# Mutating a nanobody against an Opitutae acylphosphatase

Target, an acylphosphatase from Opitutae: MADTDTFFLRVLFDGRVQGVGFRWSTLTVAKDFAITGFVKNLPDGKVELHAEGEEIVVRAFLEALRSKMALFVEGCQVVEERAPQRYEDFSIAY

Starting binder, a nanobody (VHH): QVQLQESGGGLVQPGGSLRLSCAASGLTSGLLLMSWYRQAPGKERELVATTALGIDVTQYADSVKGRFTISRDNAKNTVSLQMNSLKPEDTAVYYCNLRRFRGRGSTEYWGQGTQVTVSS

The two are predicted to dock like this:
Amino acid sequence: MADTDTFFLRVLFDGRVQGVGFRWSTLTVAKDFAITGFVKNLPDGKVELHAEGEEIVVRAFLEALRSKMALFVEGCQVVEERAPQRYEDFSIAY
Amino acid sequence: QVQLQESGGGLVQPGGSLRLSCAASGLTSGLLLMSWYRQAPGKERELVATTALGIDVTQYADSVKGRFTISRDNAKNTVSLQMNSLKPEDTAVYYCNLRRFRGRGSTEYWGQGTQVTVSS
């Protein structure tokens, strides 16, 4: 039964995504979306994003973020899931 | 203050088409989701279609996918629902809904509803 589950995205961004304010831009965009999760730089130069919440809200958040960061993103790998909520806030992780 | 004005409901034969419209006024900043819901007698209100103003996303209920199209006119803050290939099962009161997100909170607004009846 998935009636208590939330929609969850795991996203890997590649391109010129570190050292360009990507994580801070992500936090800024997230302020007006009711989502939880994190954004984190990875050692291989990618950025990892977890976002969870109501499906249309999470999808709107990702589209807004991709539009804002379009000049830096070369690729975007998305895994979708329905699972119980995992996070209480949206933050930058290290 | 946010106000929603709906139009376009009516009686139509199976296989026919209708176009619903919802004009929103009093909008402010934030994420704005505009949706159509419907409620048939004896059933719970269900989401039909959603879009976001200013963000290119849409979502449809499986039962209407391929037959209904939500569209928006951002200059007039209007969403429309084009309903094609209508079936008796689509008979319901259709409601316009606006959800405004600001920070972690949200506010929800409803129209009065417009009746759609599909019968021979």

The target site comprises helix residues K31, D32, E55, I56, V57, R59, A60, E63 and A64, loop residues F33, A34, I35 and E54, and strand residue F90. Numbering is sequential along each chain and follows no antibody scheme.

At the start, binder L31 and L33 in CDR1 rest on target F33 and I56, respectively. In CDR2, binder T50 and Q59 also meet target I56, while binder I55 and V57 together cover target F33, I56, A60 and E63. In CDR3, binder R99 forms a salt bridge with target E54, and binder F101 lies against target A34 and V57.

All structures and outcomes here come from computational predictions, with nothing measured experimentally. Each round mutates the binder and is compared with the baseline, the best design so far.

## Round 1: R102S + G103K

What happens when CDR3 loses an arginine and gains a lysine next door?

Result: The modelled interaction gets weaker, so the baseline stays. Binder position 102 has no lasting target contact either way. Binder G103 grazes target K31, D32 and F33, whereas lysine grazes only K31. Losing glycine's flexibility may matter, but the two mutations are not separated.

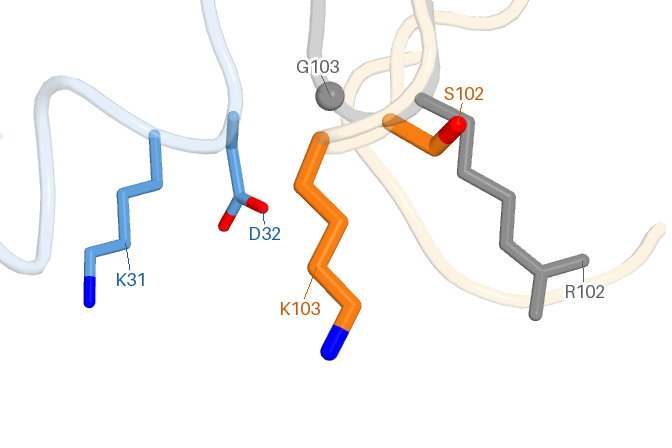
R102S + G103K near target K31 and D32, with old side chains gray, new ones orange and target residues blue. Only one of the repeated predictions is pictured each time, with dashes for its possible hydrogen bonds; the text follows the consensus of the predictions, so the two can differ.

## Round 2: L31F + D56N

How does an aromatic ring in CDR1 fare alongside a neutral amide in CDR2?

Result: The pair strengthens the modelled interaction and enters the baseline. Binder L31 reaches only target F33, while phenylalanine also reaches target V57 and A60. Binder position 56 skims target E63 before and after. Fuller coverage of a hydrophobic patch is a plausible explanation, though removing a negative charge near E63 could also help.

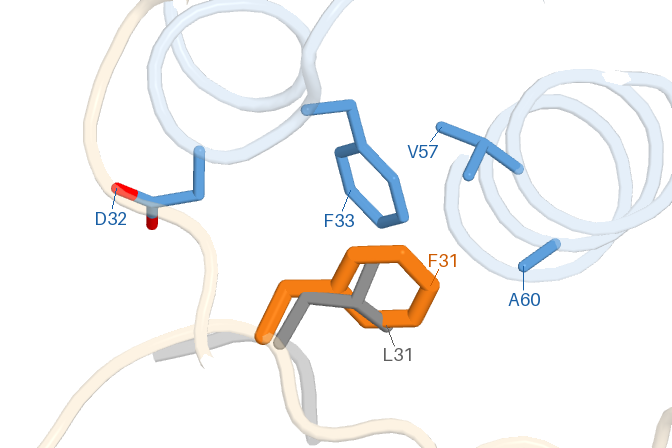
L31F beside target D32, F33, V57 and A60.

## Round 3: L33Y + Q59F

What if two binder residues touching target I56 become aromatic?

Result: The modelled interaction becomes much weaker, and both mutations are dropped. The variant cannot be placed reliably on the target, so its contacts are unknown. The rings may crowd the area around target I56.

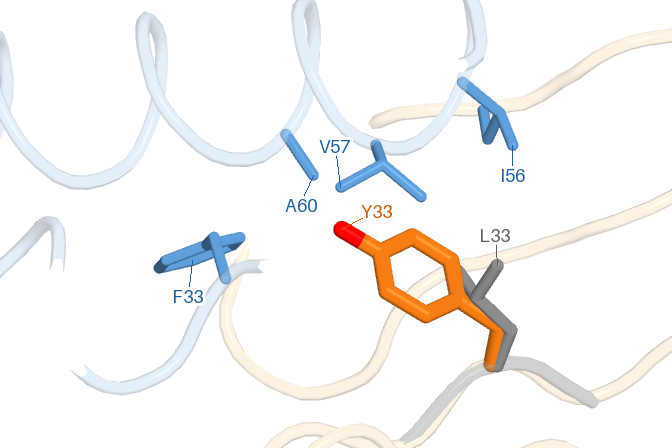
L33Y, with the variant overlaid on the earlier pose, near target F33, I56, V57 and A60.

## Round 4: L32I

Does moving a side-chain branch in CDR1 matter?

Result: The modelled interaction gets stronger, and L32I is carried forward. Neither residue makes a persistent target contact, and binder R104 loses a hydrogen bond to the backbone of target E88. The contacts do not explain the gain.

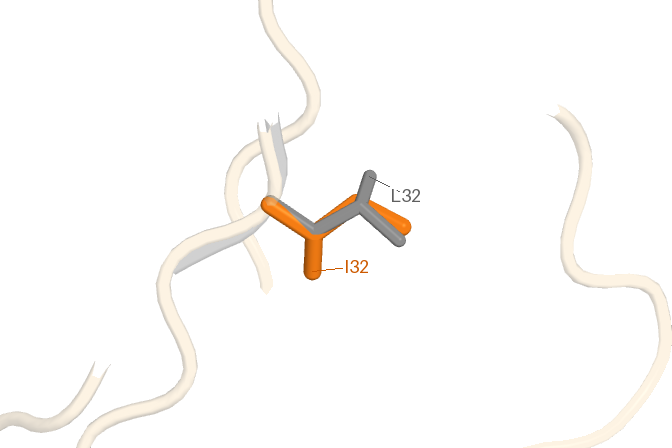
L32I, with no target residue near enough to draw.

## Round 5: Q59L + G105S

What comes of a leucine in CDR2 and a serine in CDR3?

Result: A stronger modelled interaction makes this the new baseline. Binder L59 keeps glutamine's contact with target I56 and adds target E55, while binder position 105 still has no regular partner. Binder T50 picks up contact with target I56, as does binder V57 with target R59. Leucine probably suits the nonpolar I56 better, although G105S may contribute.

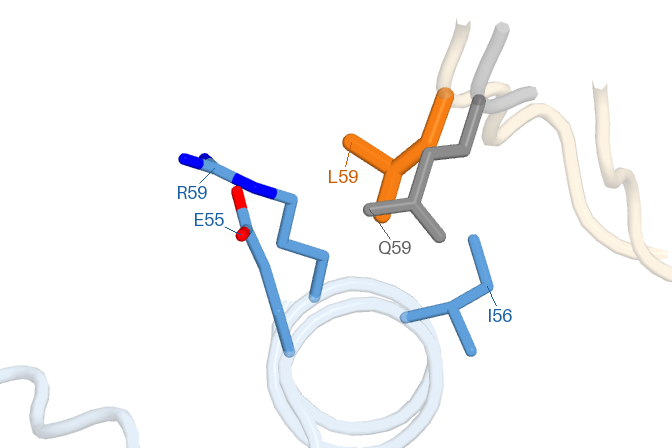
Q59L beside target E55, I56 and R59.

## Round 6: F31Y + I55D

How does the interface respond to an added hydroxyl and carboxylate?

Result: The modelled interaction weakens sharply, leaving the baseline unchanged. Binder F31 and I55 together cover target F33, V57, A60 and E63, but the variant has no dependable pose. Burying polar groups is costly, and aspartate might repel target E63, so either mutation could be responsible.

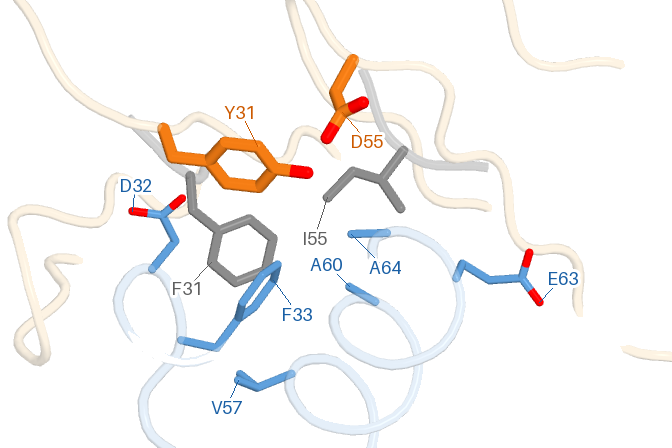
F31Y + I55D among target D32, F33, V57, A60, E63 and A64.

## Round 7: I55G + R104K

What follows from removing a CDR2 side chain and exchanging one basic residue for another?

Result: The modelled interaction is weaker, and neither mutation is kept. Binder I55 sits against target F33, A60 and E63, whereas glycine only brushes E63. Binder R104 hydrogen-bonds to the backbone of target I35 in the baseline, while lysine merely skims target F33, A34 and I35. A new backbone hydrogen bond from binder N56 to target E63 apparently fails to offset these losses.

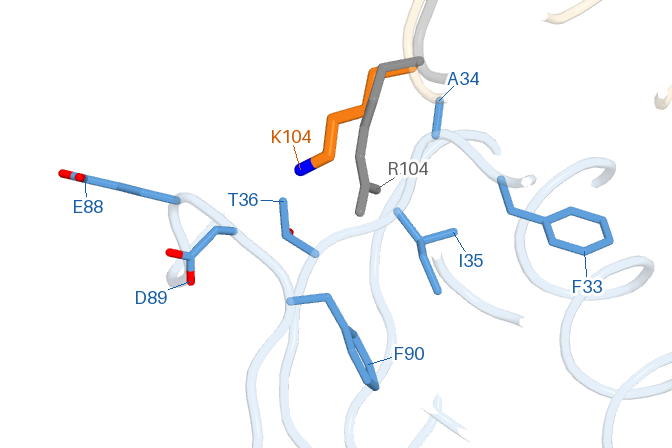
R104K near target F33, A34, I35, E88 and F90.

## Round 8: F31D

What does aspartate do in place of the CDR1 phenylalanine?

Result: It makes the modelled interaction much weaker and is discarded. The ring's contacts with target F33, V57 and A60 vanish, and aspartate finds no stable partner. The binder shifts, bringing its L33 onto target V57 and A60 and its L47 onto target I56, while its I55 and V57 lose some packing. This single mutation suggests that the patch needs a nonpolar partner at binder position 31.

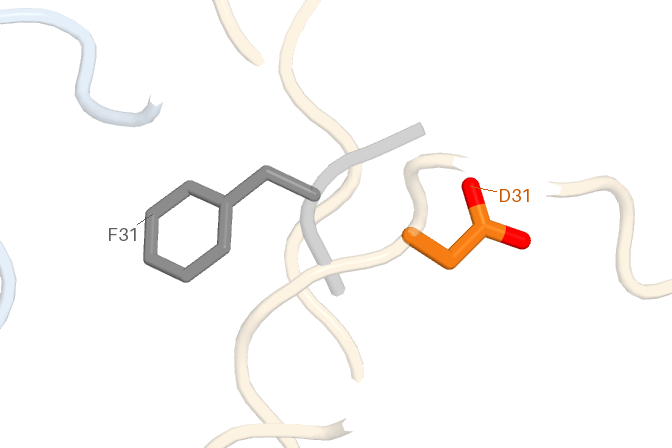
F31D, with the old binder overlaid on the new pose and no target residue near enough to draw.

## Round 9: L59R

How does a positive charge fare beside target E55?

Result: The modelled interaction weakens, so leucine stays. Like leucine, arginine touches target I56, and it forms a salt bridge with target E55. However, it also lies against the positive target R59, and binder V57 loses contact with target E63. Repulsion and lost packing may outweigh the bridge.

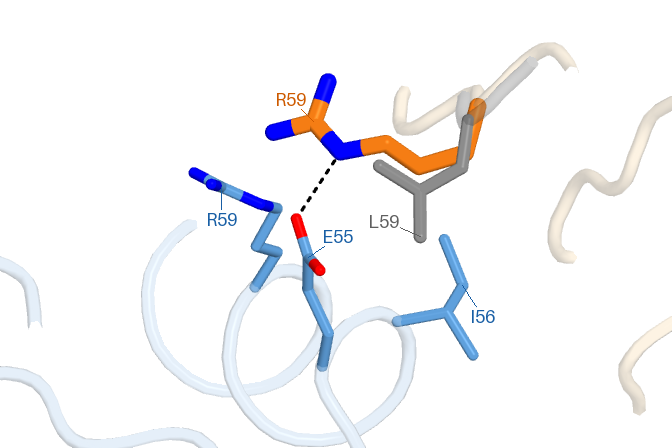
L59R beside target E55, I56 and R59.

## Round 10: V57D

What if a CDR2 valine becomes acidic?

Result: The modelled interaction is far weaker, and the baseline stands. Binder V57 nestles among target I56, R59, A60 and E63, but no trustworthy pose emerges with aspartate. A charge here would probably be partly buried and uncomfortably close to target E63.

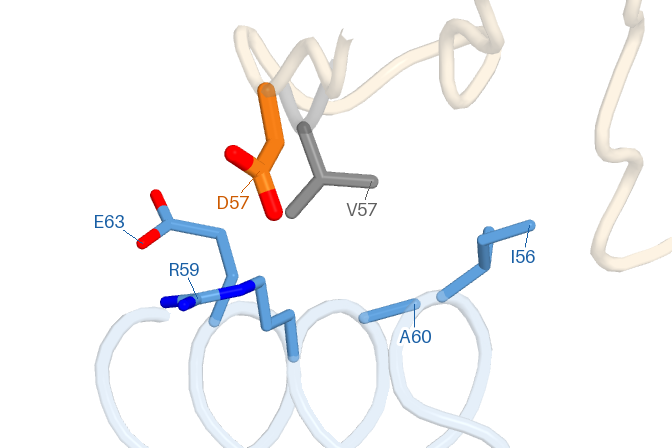
V57D among target I56, R59, A60 and E63.

## Round 11: L33Y

What does this tyrosine do on its own?

Result: It greatly weakens the modelled interaction and is not kept. Binder L33 touches target I56, and tyrosine extends to target V57 and A60 as well, so the contacts alone do not explain the loss. Its bulk or hydroxyl may fit poorly, which would also agree with round 3.

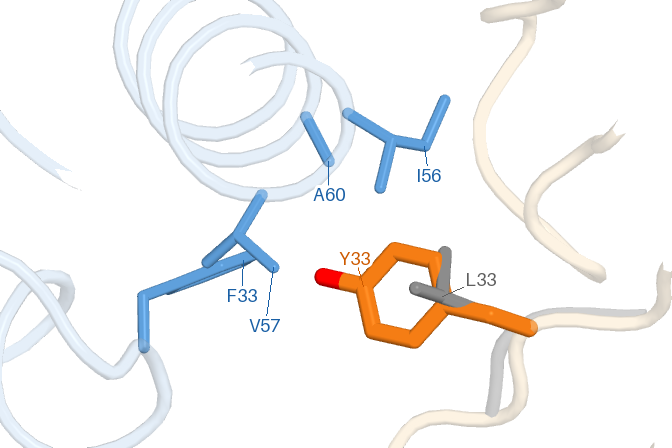
L33Y beside target F33, I56, V57 and A60.

## Round 12: V57I + R99L

What happens with a larger CDR2 side chain and a nonpolar replacement for a CDR3 arginine?

Result: The modelled interaction gets much weaker, and the baseline is retained. Binder I57 meets the same target residues as valine does. Binder L99 loses the salt bridge to target E54 and gains nothing in return. That loss is the likelier cause, although V57I is not tested alone.

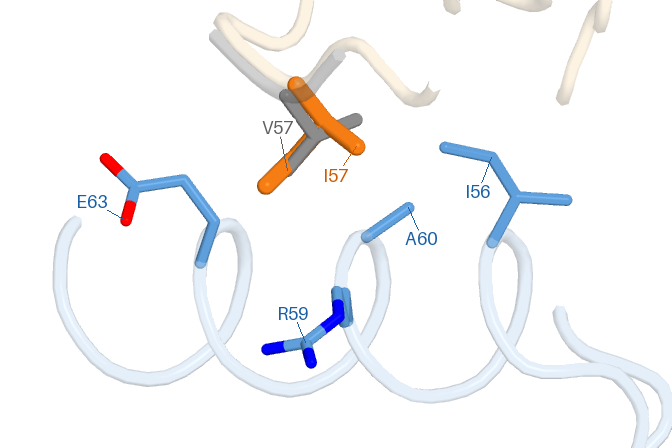
V57I among target I56, R59, A60 and E63.

## Round 13: F31R + R99G

What if CDR1 gains an arginine while CDR3 gives one up?

Result: A much weaker modelled interaction rules the pair out. Binder R31 still touches target F33 and forms a salt bridge with target D32, but leaves target V57 and A60. Binder G99 cannot bridge to target E54. As the pose shifts, binder F101 and R102 hydrogen-bond to the backbone of target A34 and K31, respectively, and binder R104 releases target I35. The new polar contacts seem a poor substitute for those lost.

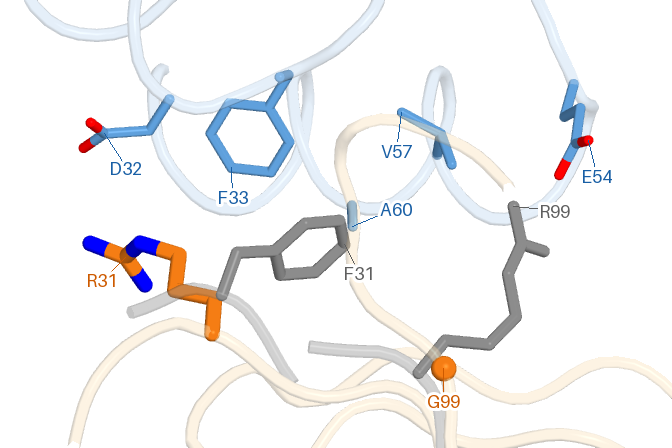
F31R + R99G near target D32, F33, E54, V57 and A60.

## Round 14: R99K + R104Y

How do lysine and tyrosine compare with two CDR3 arginines?

Result: The modelled interaction weakens greatly, so both arginines remain. Binder Y104 preserves the hydrogen bond to the backbone of target I35 and adds packing against target A34 and T36. Binder K99, however, only grazes target E54. Arginine's reach and forked tip may be needed for the salt bridge, though a cost from tyrosine cannot be excluded.

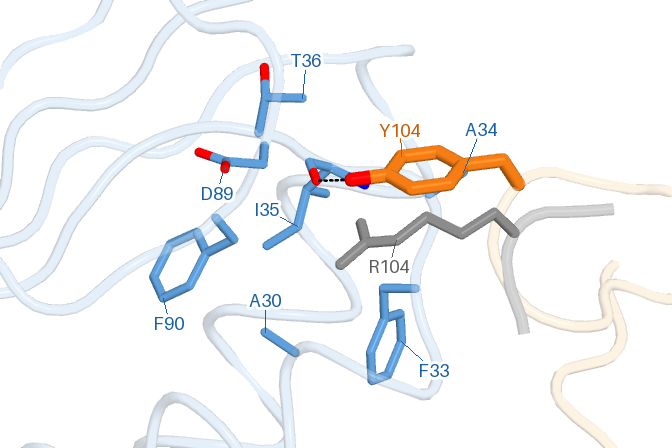
R104Y near target F33, A34, I35, T36 and F90.

## Round 15: L59M

What changes when methionine replaces the CDR2 leucine?

Result: The modelled interaction is essentially unchanged, and the baseline keeps leucine. Both side chains rest on target E55 and I56, suggesting that either medium-sized nonpolar residue serves here.

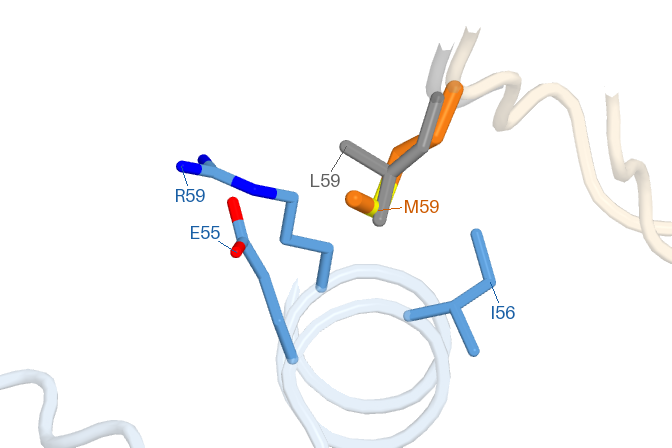
L59M beside target E55, I56 and R59.

## Round 16: L59E + R99K

How does a CDR2 glutamate combine with the CDR3 lysine?

Result: The modelled interaction comes out far weaker, and neither mutation is adopted. Binder E59 keeps leucine's packing partners and hydrogen-bonds to the backbone of target I56, but puts its negative charge near target E55. Binder K99 again lacks the salt bridge to target E54. Both changes may contribute.

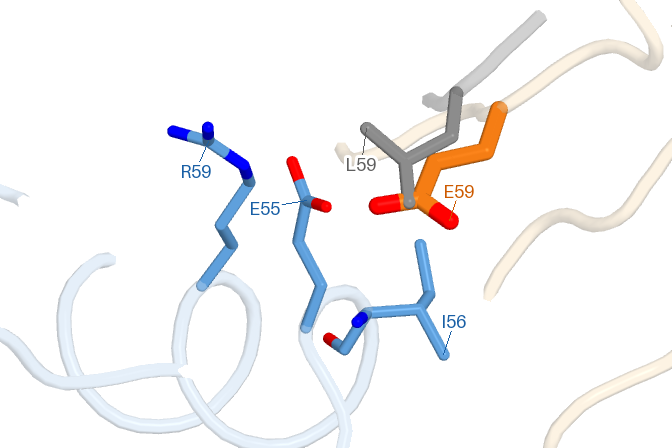
L59E beside target E55, I56 and R59.

## The final design

The best design is the baseline from round 5, carrying L31F + L32I + D56N + Q59L + G105S. Its modelled interaction is much stronger than that of the starting design, and its interface is predicted with confidence.

Final sequence: QVQLQESGGGLVQPGGSLRLSCAASGLTSGFILMSWYRQAPGKERELVATTALGINVTLYADSVKGRFTISRDNAKNTVSLQMNSLKPEDTAVYYCNLRRFRGRSSTEYWGQGTQVTVSS

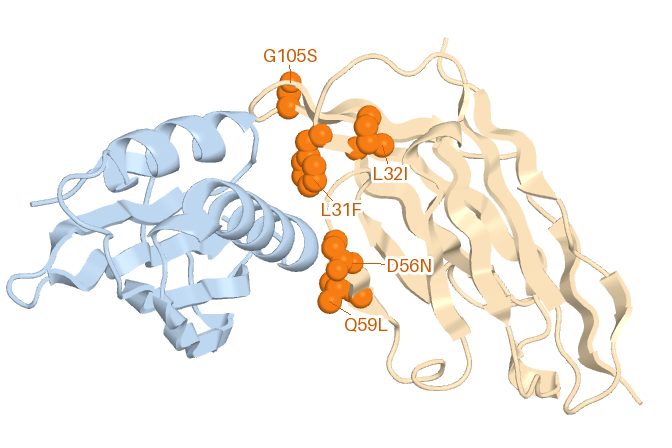
The whole final complex, with the target pale blue, the binder pale orange and side chains that differ from the start as orange spheres.

## What this target wants from a binder

The predictions favor nonpolar coverage of target F33, I56, V57 and A60. On the binder, that means phenylalanine at 31, leucine at 33, isoleucine at 55, valine at 57 and leucine or methionine at 59, supported by T50 and F101. Isoleucine is also favored over leucine at binder position 32, for reasons the contacts do not reveal.

Beside this patch, the predictions favor binder R99 paired with target E54. Every variant replacing it has a much weaker modelled interaction, although each carries a second mutation. Binder R104 adds a hydrogen bond to the backbone of target I35, whose separate value is less certain.

The predictions argue against aspartate at binder position 31 or 57, tyrosine at 33 and arginine at 59. Paired mutations also caution against glycine or aspartate at 55, glutamate at 59 and treating lysine as equivalent to arginine at 99. Overall, they favor preserving the hydrophobic packing and the bridge to target E54 over adding polar contacts at their expense.